Editing an antibody against an IPT/TIG domain-containing protein

Target, an IPT/TIG domain-containing protein from Myxococcales, possibly a single domain: MSSRGQGRGHRGVRALMLGLALQGCAAEHPLSLSPPRGGQIGGQAVRIEGEGFTSHGPVSVYFGVRAAKAVVIHSPWLITVLTPQTEEPNTVDVRLRFGDGTEQVLEQAFTYDAQPGIVLRPEIGS

Starting antibody Fv (chains numbered sequentially; H: marks heavy, L: light, and target residues are unprefixed): VH: QVQLVQSGAEVVKPGASVKVSCKASGYTFTRYSIHWVRQAPGQGLEWIGSIYPSDGETNYAQKFQGRATLTVDTSISTAYMELSRLRSDDTAVYYCTRWVFIGDYLMDVWGKGTTVTVSS VL: DIVMTQTPLSLSVTPGQPASISCKSSQSLLFDDGFSYLSWYLQKPGQSPQSLIYKDGNRASGVPDRFSGSGSGTDFTLKISRVEAEDVGVYYCGQFLTTPYTFGSGTKVEIK

In silico complex, binder last:
Amino acid sequence: MSSRGQGRGHRGVRALMLGLALQGCAAEHPLSLSPPRGGQIGGQAVRIEGEGFTSHGPVSVYFGVRAAKAVVIHSPWLITVLTPQTEEPNTVDVRLRFGDGTEQVLEQAFTYDAQPGIVLRPEIGS
Amino acid sequence: QVQLVQSGAEVVKPGASVKVSCKASGYTFTRYSIHWVRQAPGQGLEWIGSIYPSDGETNYAQKFQGRATLTVDTSISTAYMELSRLRSDDTAVYYCTRWVFIGDYLMDVWGKGTTVTVSS
Amino acid sequence: DIVMTQTPLSLSVTPGQPASISCKSSQSLLFDDGFSYLSWYLQKPGQSPQSLIYKDGNRASGVPDRFSGSGSGTDFTLKISRVEAEDVGVYYCGQFLTTPYTFGSGTKVEIK
């Protein structure tokens, strides 16, 4: 019994009757994002893998402060998105916010590359 | 045609367990969650929990945590709900239902229900 | 848990007349994506529940256009523009924003 490792939504405790999977079992879907970089214009398809994606209601995905588009939960372990536009090249956290208030965070997980010759404006509307 | 076919009615004693089956056909079983909902006589609907067949991920209402166990056998496209330590207030019709996750967020296909009667 | 409150608990309607059922949630069902995660179900006598309306008032397949859902946040309404004999049964709202998913107590609709 340990309060230190429980309640995590992105890592299951299946098959842990013997304490074996608390140490990051390779059979799980570790929280990850692919590809980890793209252009400032956005609109790039990104796969987010992890666990528990179907257990917390709908999801919104944020690249830094900007919401991703076309967010789809495909399974308990797969979400796809289209990246939002950004005004600056930087590396951002990717945050999953679920309907029940649960969050999962991929810290500094996506890098926006500069796109030369392009002047970016925030999209308005929709 | 999408169908969920449930096992027959059960009469059980208090303290016993019951296991209800739900056989799916007409769709790719591993692509949709199965949810379980019960309805006591003359009462409304109560969500028990869900299971995603491809990886066995479960979610339970807190009221049923520790008493309900949801499992699947993907080789025969069948979901199971086991409820233990039965009490008289567990008498209900138990439904399995297919959850449409992508886009819709609704229970679109329901089994016909399995009546479980807990009687001493 | 999100409590879903339906009114009225029963409704007796002359055939061809409109009916309206209210559903209120104890918390907002509106999510970041701009949708409210509320659905409506009908249970006809002796049958399993069936889908009528899912999020944002969308009708499930095969549901006649005399059924419409409206509302956002915490207050929702199901309307039947002209009640027909086959509309008899118990109507449930349900929220699917957060687990445990919860349902209203039901509204029984009868023909008088």

All structures and binding outcomes here are computed predictions, not laboratory measurements.

1. Problem: Assume H:Glu57→Thr + L:Phe31→Met + L:Asp32→Tyr are introduced. H:Glu57 touches Pro76, and L:Phe31 covers Pro58, Val59, Ser60, Phe98 and Gly99. L:Asp32 meets Ser60, hydrogen-bonds to Tyr62 and forms a salt bridge with Arg97. Is binding predicted to drop?
Solution: Yes, sharply, so the starting design remains the template, the best design so far. The mutant cannot be placed reliably. Losing an aromatic ring and Arg97's charge partner may both contribute.

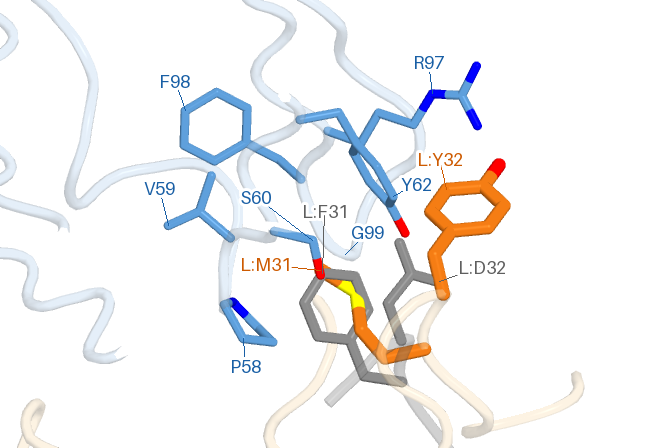
L:Phe31→Met + L:Asp32→Tyr, old side chains gray and new ones orange, with target residues including Pro58, Tyr62 and Arg97 in blue. Throughout, dashed lines are the polar contacts of just the one model drawn; only those that persist from model to model count as bonds in the text.

2. Problem: Is H:Asn59→Val + L:Leu97→Val bad news for binding? H:Asn59 hydrogen-bonds to the Ser55 backbone, and L:Leu97 rests on Pro58 and Gly99.
Solution: Yes, predicted binding suffers, and the template stays. In a shifted pose, H:Val59 touches Ser55 while L:Val97 only grazes the target. The lost hydrogen bond and shorter reach are plausible causes.

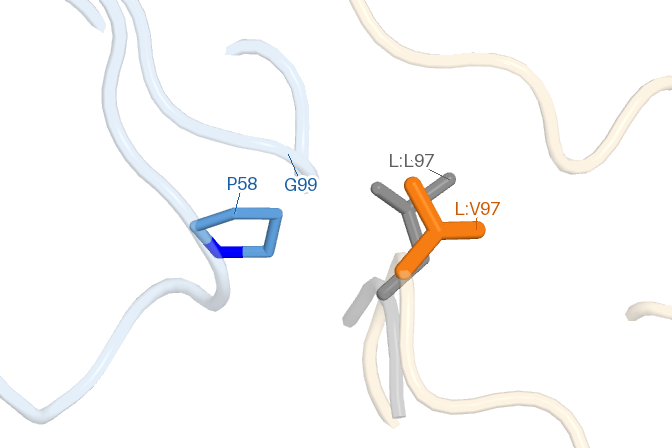
L:Leu97→Val beside Pro58 and Gly99.

3. Problem: What happens to binding with L:Phe31→Leu + L:Asp33→Val + L:Tyr37→Asn? L:Phe31 covers the patch around Pro58 and Phe98, L:Asp33 brushes Ser60, and L:Tyr37 leans on Pro58.
Solution: Predicted binding falls steeply, and the template stays. No dependable pose emerges. Aromatic rings stack well against proline, so removing two beside Pro58 may be costly.

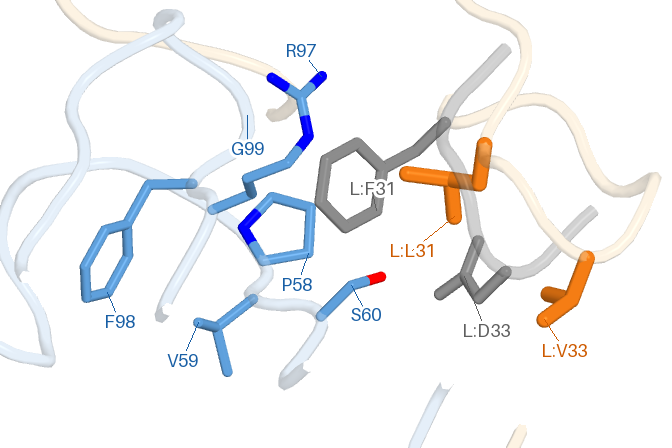
L:Phe31→Leu + L:Asp33→Val, overlaid on the template's pose near Pro58, Ser60 and Arg97.

4. Problem: Assume H:Tyr32→Phe + H:Ser33→Gly + L:Leu97→Val are introduced. Only L:Leu97 has steady contacts, with Pro58 and Gly99. Is binding predicted to drop?
Solution: Yes, and the edits are discarded. L:Val97 keeps Pro58 but loses Gly99, while H:Phe101 gains His74 and Ser75. Those gains may not offset the shorter side chain.

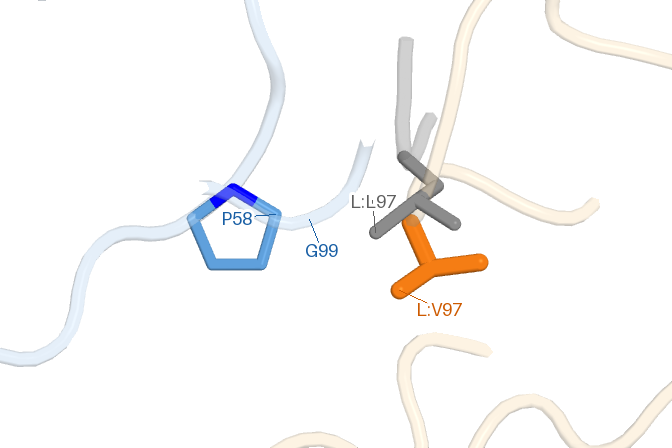
L:Leu97→Val with target residues Pro58 and Gly99.

5. Problem: Is L:Gly34→Ile + L:Leu97→Tyr + L:Thr98→Gly bad news for binding? L:Gly34 has no lasting contact, L:Leu97 meets Pro58 and Gly99, and L:Thr98 touches Asp100.
Solution: Yes, predicted binding suffers badly, and the template stays. Tyrosine or isoleucine may crowd its surroundings, but the pose is too uncertain to tell.

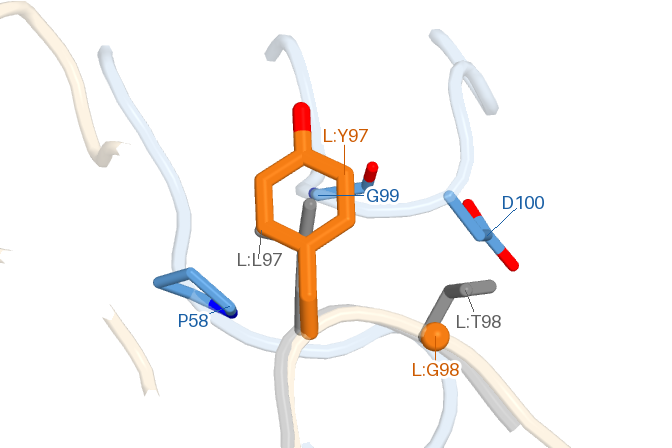
L:Leu97→Tyr + L:Thr98→Gly, overlaid on the template's pose near Pro58, Gly99 and Asp100.

6. Problem: What happens to binding with H:Tyr52→Ser + H:Asp55→Tyr + H:Tyr105→Arg? H:Tyr52 lies against Ser75 and Pro76, H:Asp55 against Pro76, and H:Tyr105 against Pro58.
Solution: It is predicted to go far down, and the template stays. The mutant has no trustworthy placement, perhaps because both target prolines lose an aromatic partner.

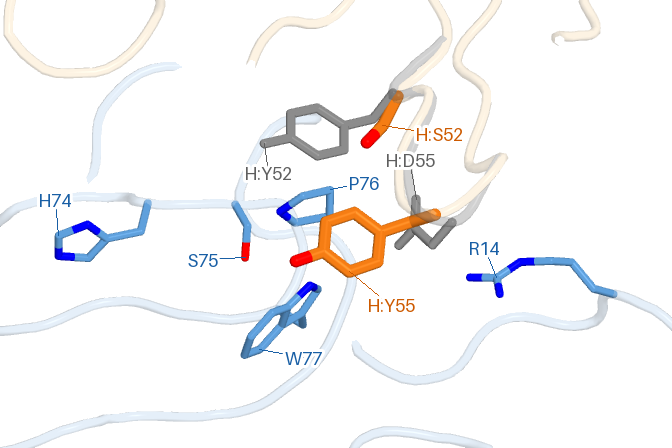
H:Tyr52→Ser + H:Asp55→Tyr, overlaid on the template's pose near Ser75, Pro76 and Trp77.

7. Problem: Assume L:Phe31→Leu + L:Tyr37→Met are introduced. Both rings touch Pro58, and L:Phe31 also reaches Val59, Ser60, Phe98 and Gly99. Is binding predicted to drop?
Solution: Yes, heavily, and the template stays. Both replacements touch only Pro58. The pose shifts, breaking the Arg97 salt bridge and L:Leu97's contacts, though hydrogen bonds form to Ser60 and the Gly99 backbone. Flat rings seem to position this loop better than flexible hydrophobic chains.

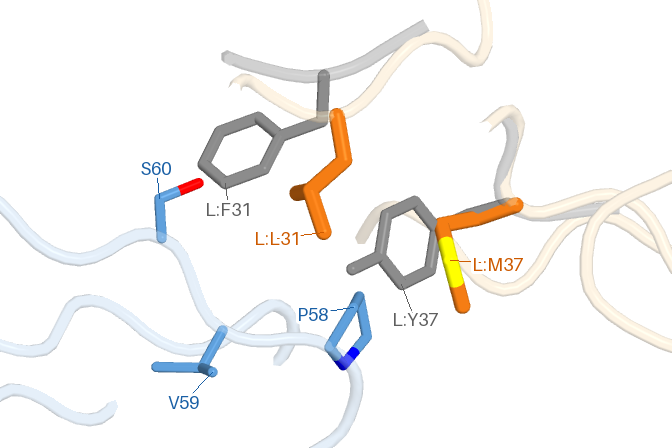
L:Phe31→Leu + L:Tyr37→Met near Pro58, Val59 and Ser60, with the template overlaid on the new pose.

8. Problem: Is H:Tyr105→Trp + L:Leu97→Gly bad news for binding? Both original residues contact Pro58, and L:Leu97 also meets Gly99.
Solution: Yes, predicted binding suffers greatly, and neither edit is kept. The pose is unresolved. Glycine removes a hydrophobic side chain, and tryptophan may be too bulky.

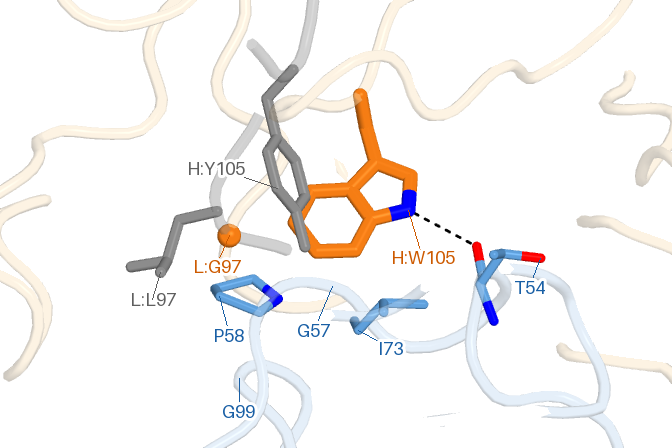
H:Tyr105→Trp + L:Leu97→Gly around Pro58, Ile73 and Gly99.

9. Problem: What happens to binding with H:Phe101→Pro + H:Tyr105→Phe + L:Asp32→Gly? H:Phe101 touches Thr54 and Ile73, H:Tyr105 touches Pro58, and L:Asp32 engages Ser60, Tyr62 and Arg97.
Solution: Predicted binding plunges, and the template stays. No reliable pose results. Arg97 again loses its acidic partner, a plausible cause, though proline could also reshape heavy CDR3.

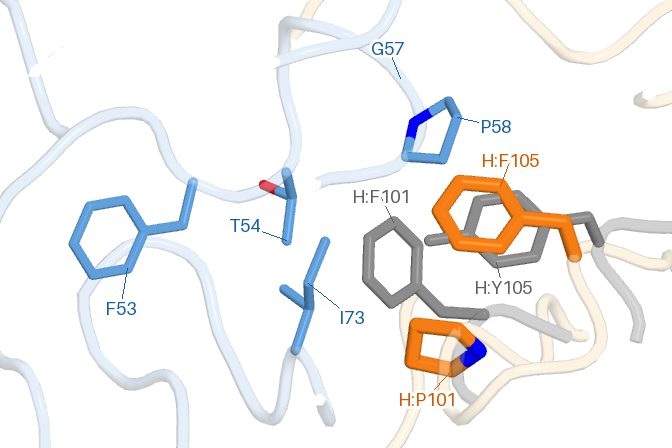
H:Phe101→Pro + H:Tyr105→Phe near Thr54, Pro58 and Ile73.

10. Problem: Assume H:Ser33→Gly + H:Val100→Tyr + L:Leu97→Val are introduced. Neither heavy-chain residue steadily touches the target, while L:Leu97 meets Pro58 and Gly99. Is binding predicted to drop?
Solution: Yes, and the template stays. L:Val97 retains both partners, and L:Asp32 slips off Ser60. These contacts do little to explain the decline.

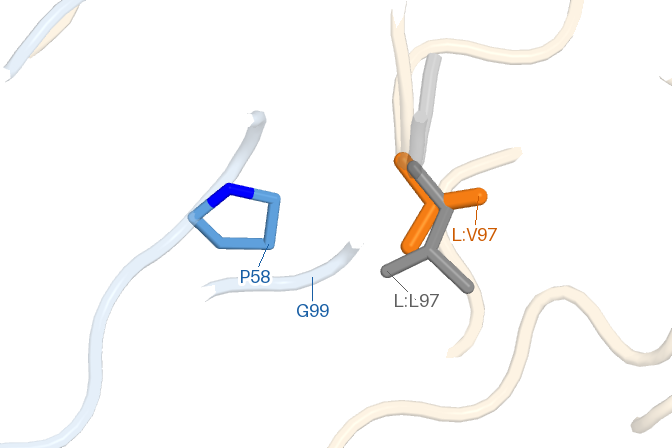
L:Leu97→Val next to Pro58 and Gly99.

11. Problem: Is H:Asp55→Trp + H:Tyr105→Ile + L:Leu97→Val bad news for binding? H:Asp55 touches Pro76, H:Tyr105 touches Pro58, and L:Leu97 spans Pro58 and Gly99.
Solution: Yes, predicted binding suffers, and the template stays. In a different pose, H:Trp55 meets Glu51, H:Ile105 has no steady partner, and L:Val97 merely skims Pro58 and Gly99. Looser packing around Pro58 may be responsible.

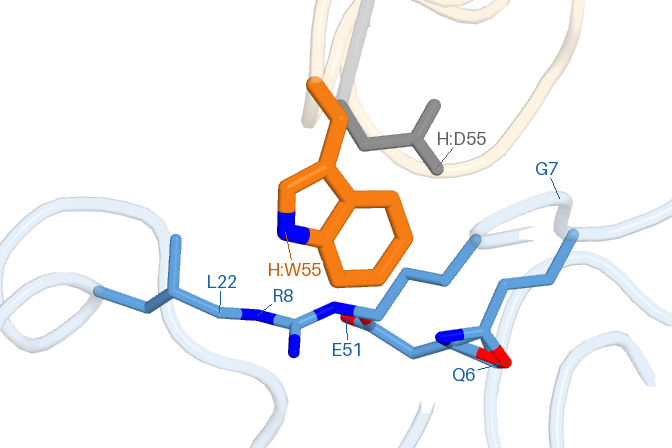
H:Asp55→Trp with target residues including Glu51, the template overlaid on the new pose.

12. Problem: What happens to binding with H:Tyr52→Trp + H:Asn59→Pro? H:Tyr52 rests on Ser75 and Pro76, and H:Asn59 hydrogen-bonds to the Ser55 backbone.
Solution: It is predicted to go up, and this mutant becomes the template. H:Trp52 keeps both partners and adds Thr54 and Trp77, while H:Pro59 touches Ser55 without the hydrogen bond. H:Glu57 reaches Gly52, and L:Asp32 nestles against Arg97. The broader ring probably helps, although neither edit is tested alone.

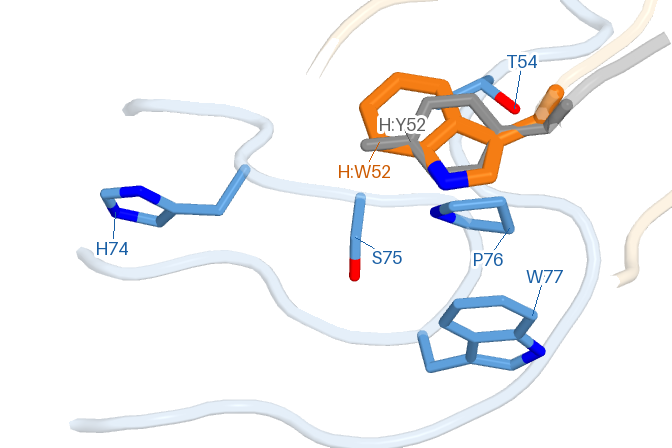
H:Tyr52→Trp among Thr54, Ser75, Pro76 and Trp77.

13. Problem: Assume H:Gly56→Pro + H:Ile102→Pro + H:Asp104→Gly are introduced. H:Gly56 grazes Pro76 and Trp77, H:Ile102 touches Val72, and H:Asp104 has no steady partner. Is binding predicted to drop?
Solution: No, it is predicted to rise, and all three edits join the template. Among the new residues, only H:Pro102 holds a contact, still Val72. H:Asp55 settles against Pro76, and H:Glu57 leaves Gly52. The contacts explain little, but the prolines may stiffen their loops favorably.

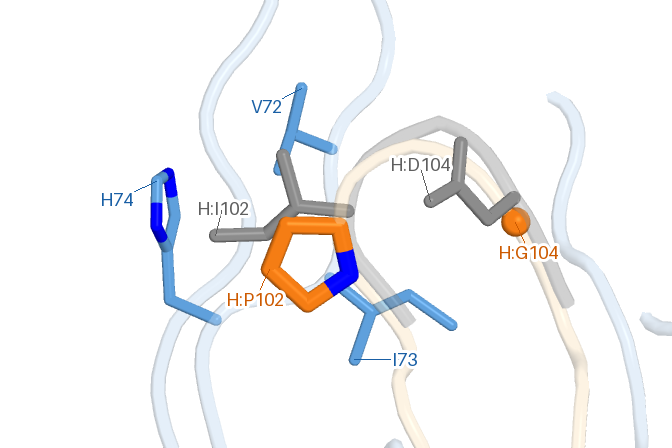
H:Ile102→Pro + H:Asp104→Gly near Val72, Ile73 and His74.

14. Problem: Is H:Trp99→Glu + H:Leu106→Asp + L:Thr98→Gly bad news for binding? The heavy-chain pair lacks steady target contacts, and L:Thr98 touches Asp100.
Solution: No, good news: predicted binding rises, making this the template. Neither new acid engages the target, and L:Gly98 only brushes Asp100. H:Pro102 leaves Val72 and takes over Thr54 and Ile73 from H:Phe101, while L:Thr99 hydrogen-bonds to the Ser55 backbone. The benefit seems indirect, through loop rearrangement.

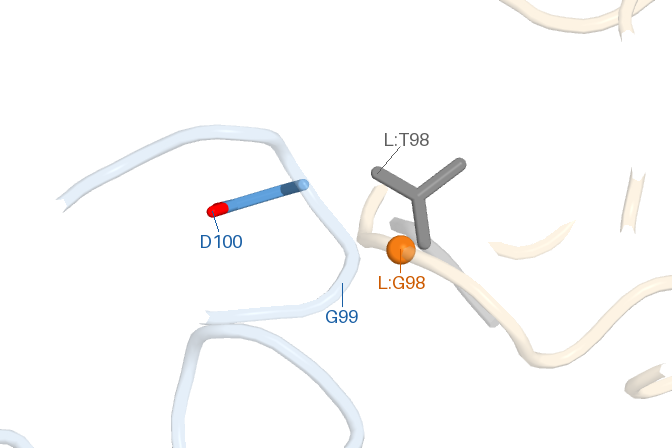
L:Thr98→Gly beside Gly99 and Asp100.

15. Problem: What happens to binding with H:Pro59→Tyr + H:Gly103→Tyr + L:Phe96→Val? H:Pro59 touches Ser55, H:Gly103 skims Gly57, Pro58 and Ile73, and L:Phe96 grazes Pro58.
Solution: Predicted binding falls sharply, and the template stays. H:Tyr59 keeps Ser55 and H:Tyr103 meets Val72. The pose shifts, with H:Ser54 gaining Trp77 and H:Asp55 losing Pro76. Added bulk may push the antibody out of position.

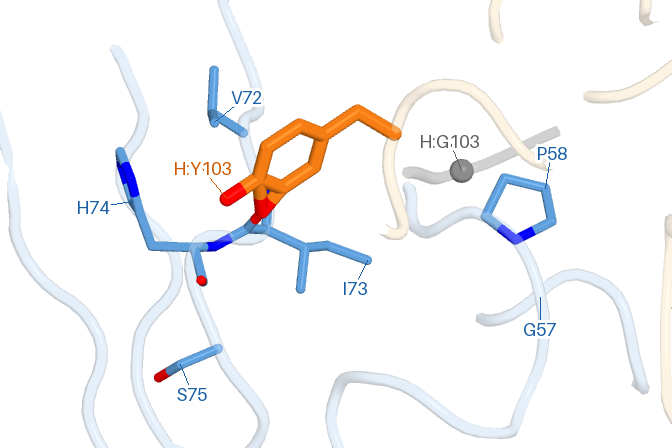
H:Gly103→Tyr near Gly57, Pro58, Val72 and Ile73.

The best design is mutant 14, which combines the edits of mutants 12, 13 and 14 and is predicted to bind far better than the start: VH: QVQLVQSGAEVVKPGASVKVSCKASGYTFTRYSIHWVRQAPGQGLEWIGSIWPSDPETPYAQKFQGRATLTVDTSISTAYMELSRLRSDDTAVYYCTREVFPGGYDMDVWGKGTTVTVSS VL: DIVMTQTPLSLSVTPGQPASISCKSSQSLLFDDGFSYLSWYLQKPGQSPQSLIYKDGNRASGVPDRFSGSGSGTDFTLKISRVEAEDVGVYYCGQFLGTPYTFGSGTKVEIK

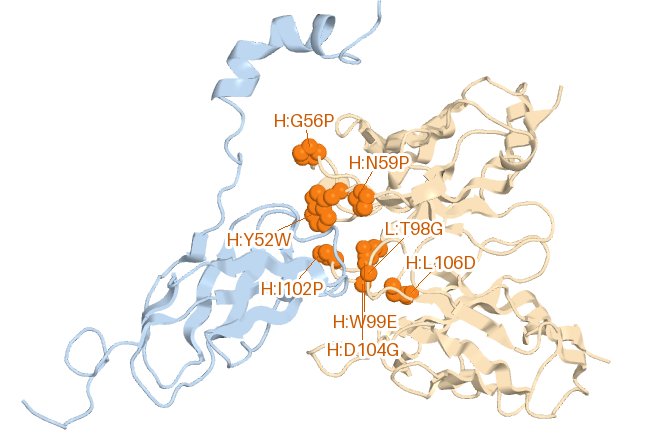
The final complex, target pale blue and binder pale orange, with side chains that differ from the start as orange spheres.

What does this target want from a binder? On the light chain, the predictions favor aromatic L:Phe31 and L:Tyr37 around Pro58, with L:Leu97 spanning Pro58 and Gly99. They also favor acidic L:Asp32 facing Tyr62 and Arg97, and L:Thr99 hydrogen-bonding to the Ser55 backbone.

On the heavy chain, they favor the broad ring of H:Trp52 across Thr54, Ser75, Pro76 and Trp77, with compact H:Pro59 on Ser55 and H:Pro102 on Thr54 and Ile73. H:Asp55 rests on Pro76 and Trp77, and H:Glu57 hydrogen-bonds to His56.

Because every mutant combines edits, these preferences are inferences. The predictions argue against stripping the rings around Pro58, removing Arg97's charge partner, resizing L:Leu97, replacing H:Tyr105, or placing bulky residues at H:55, H:59 and H:103.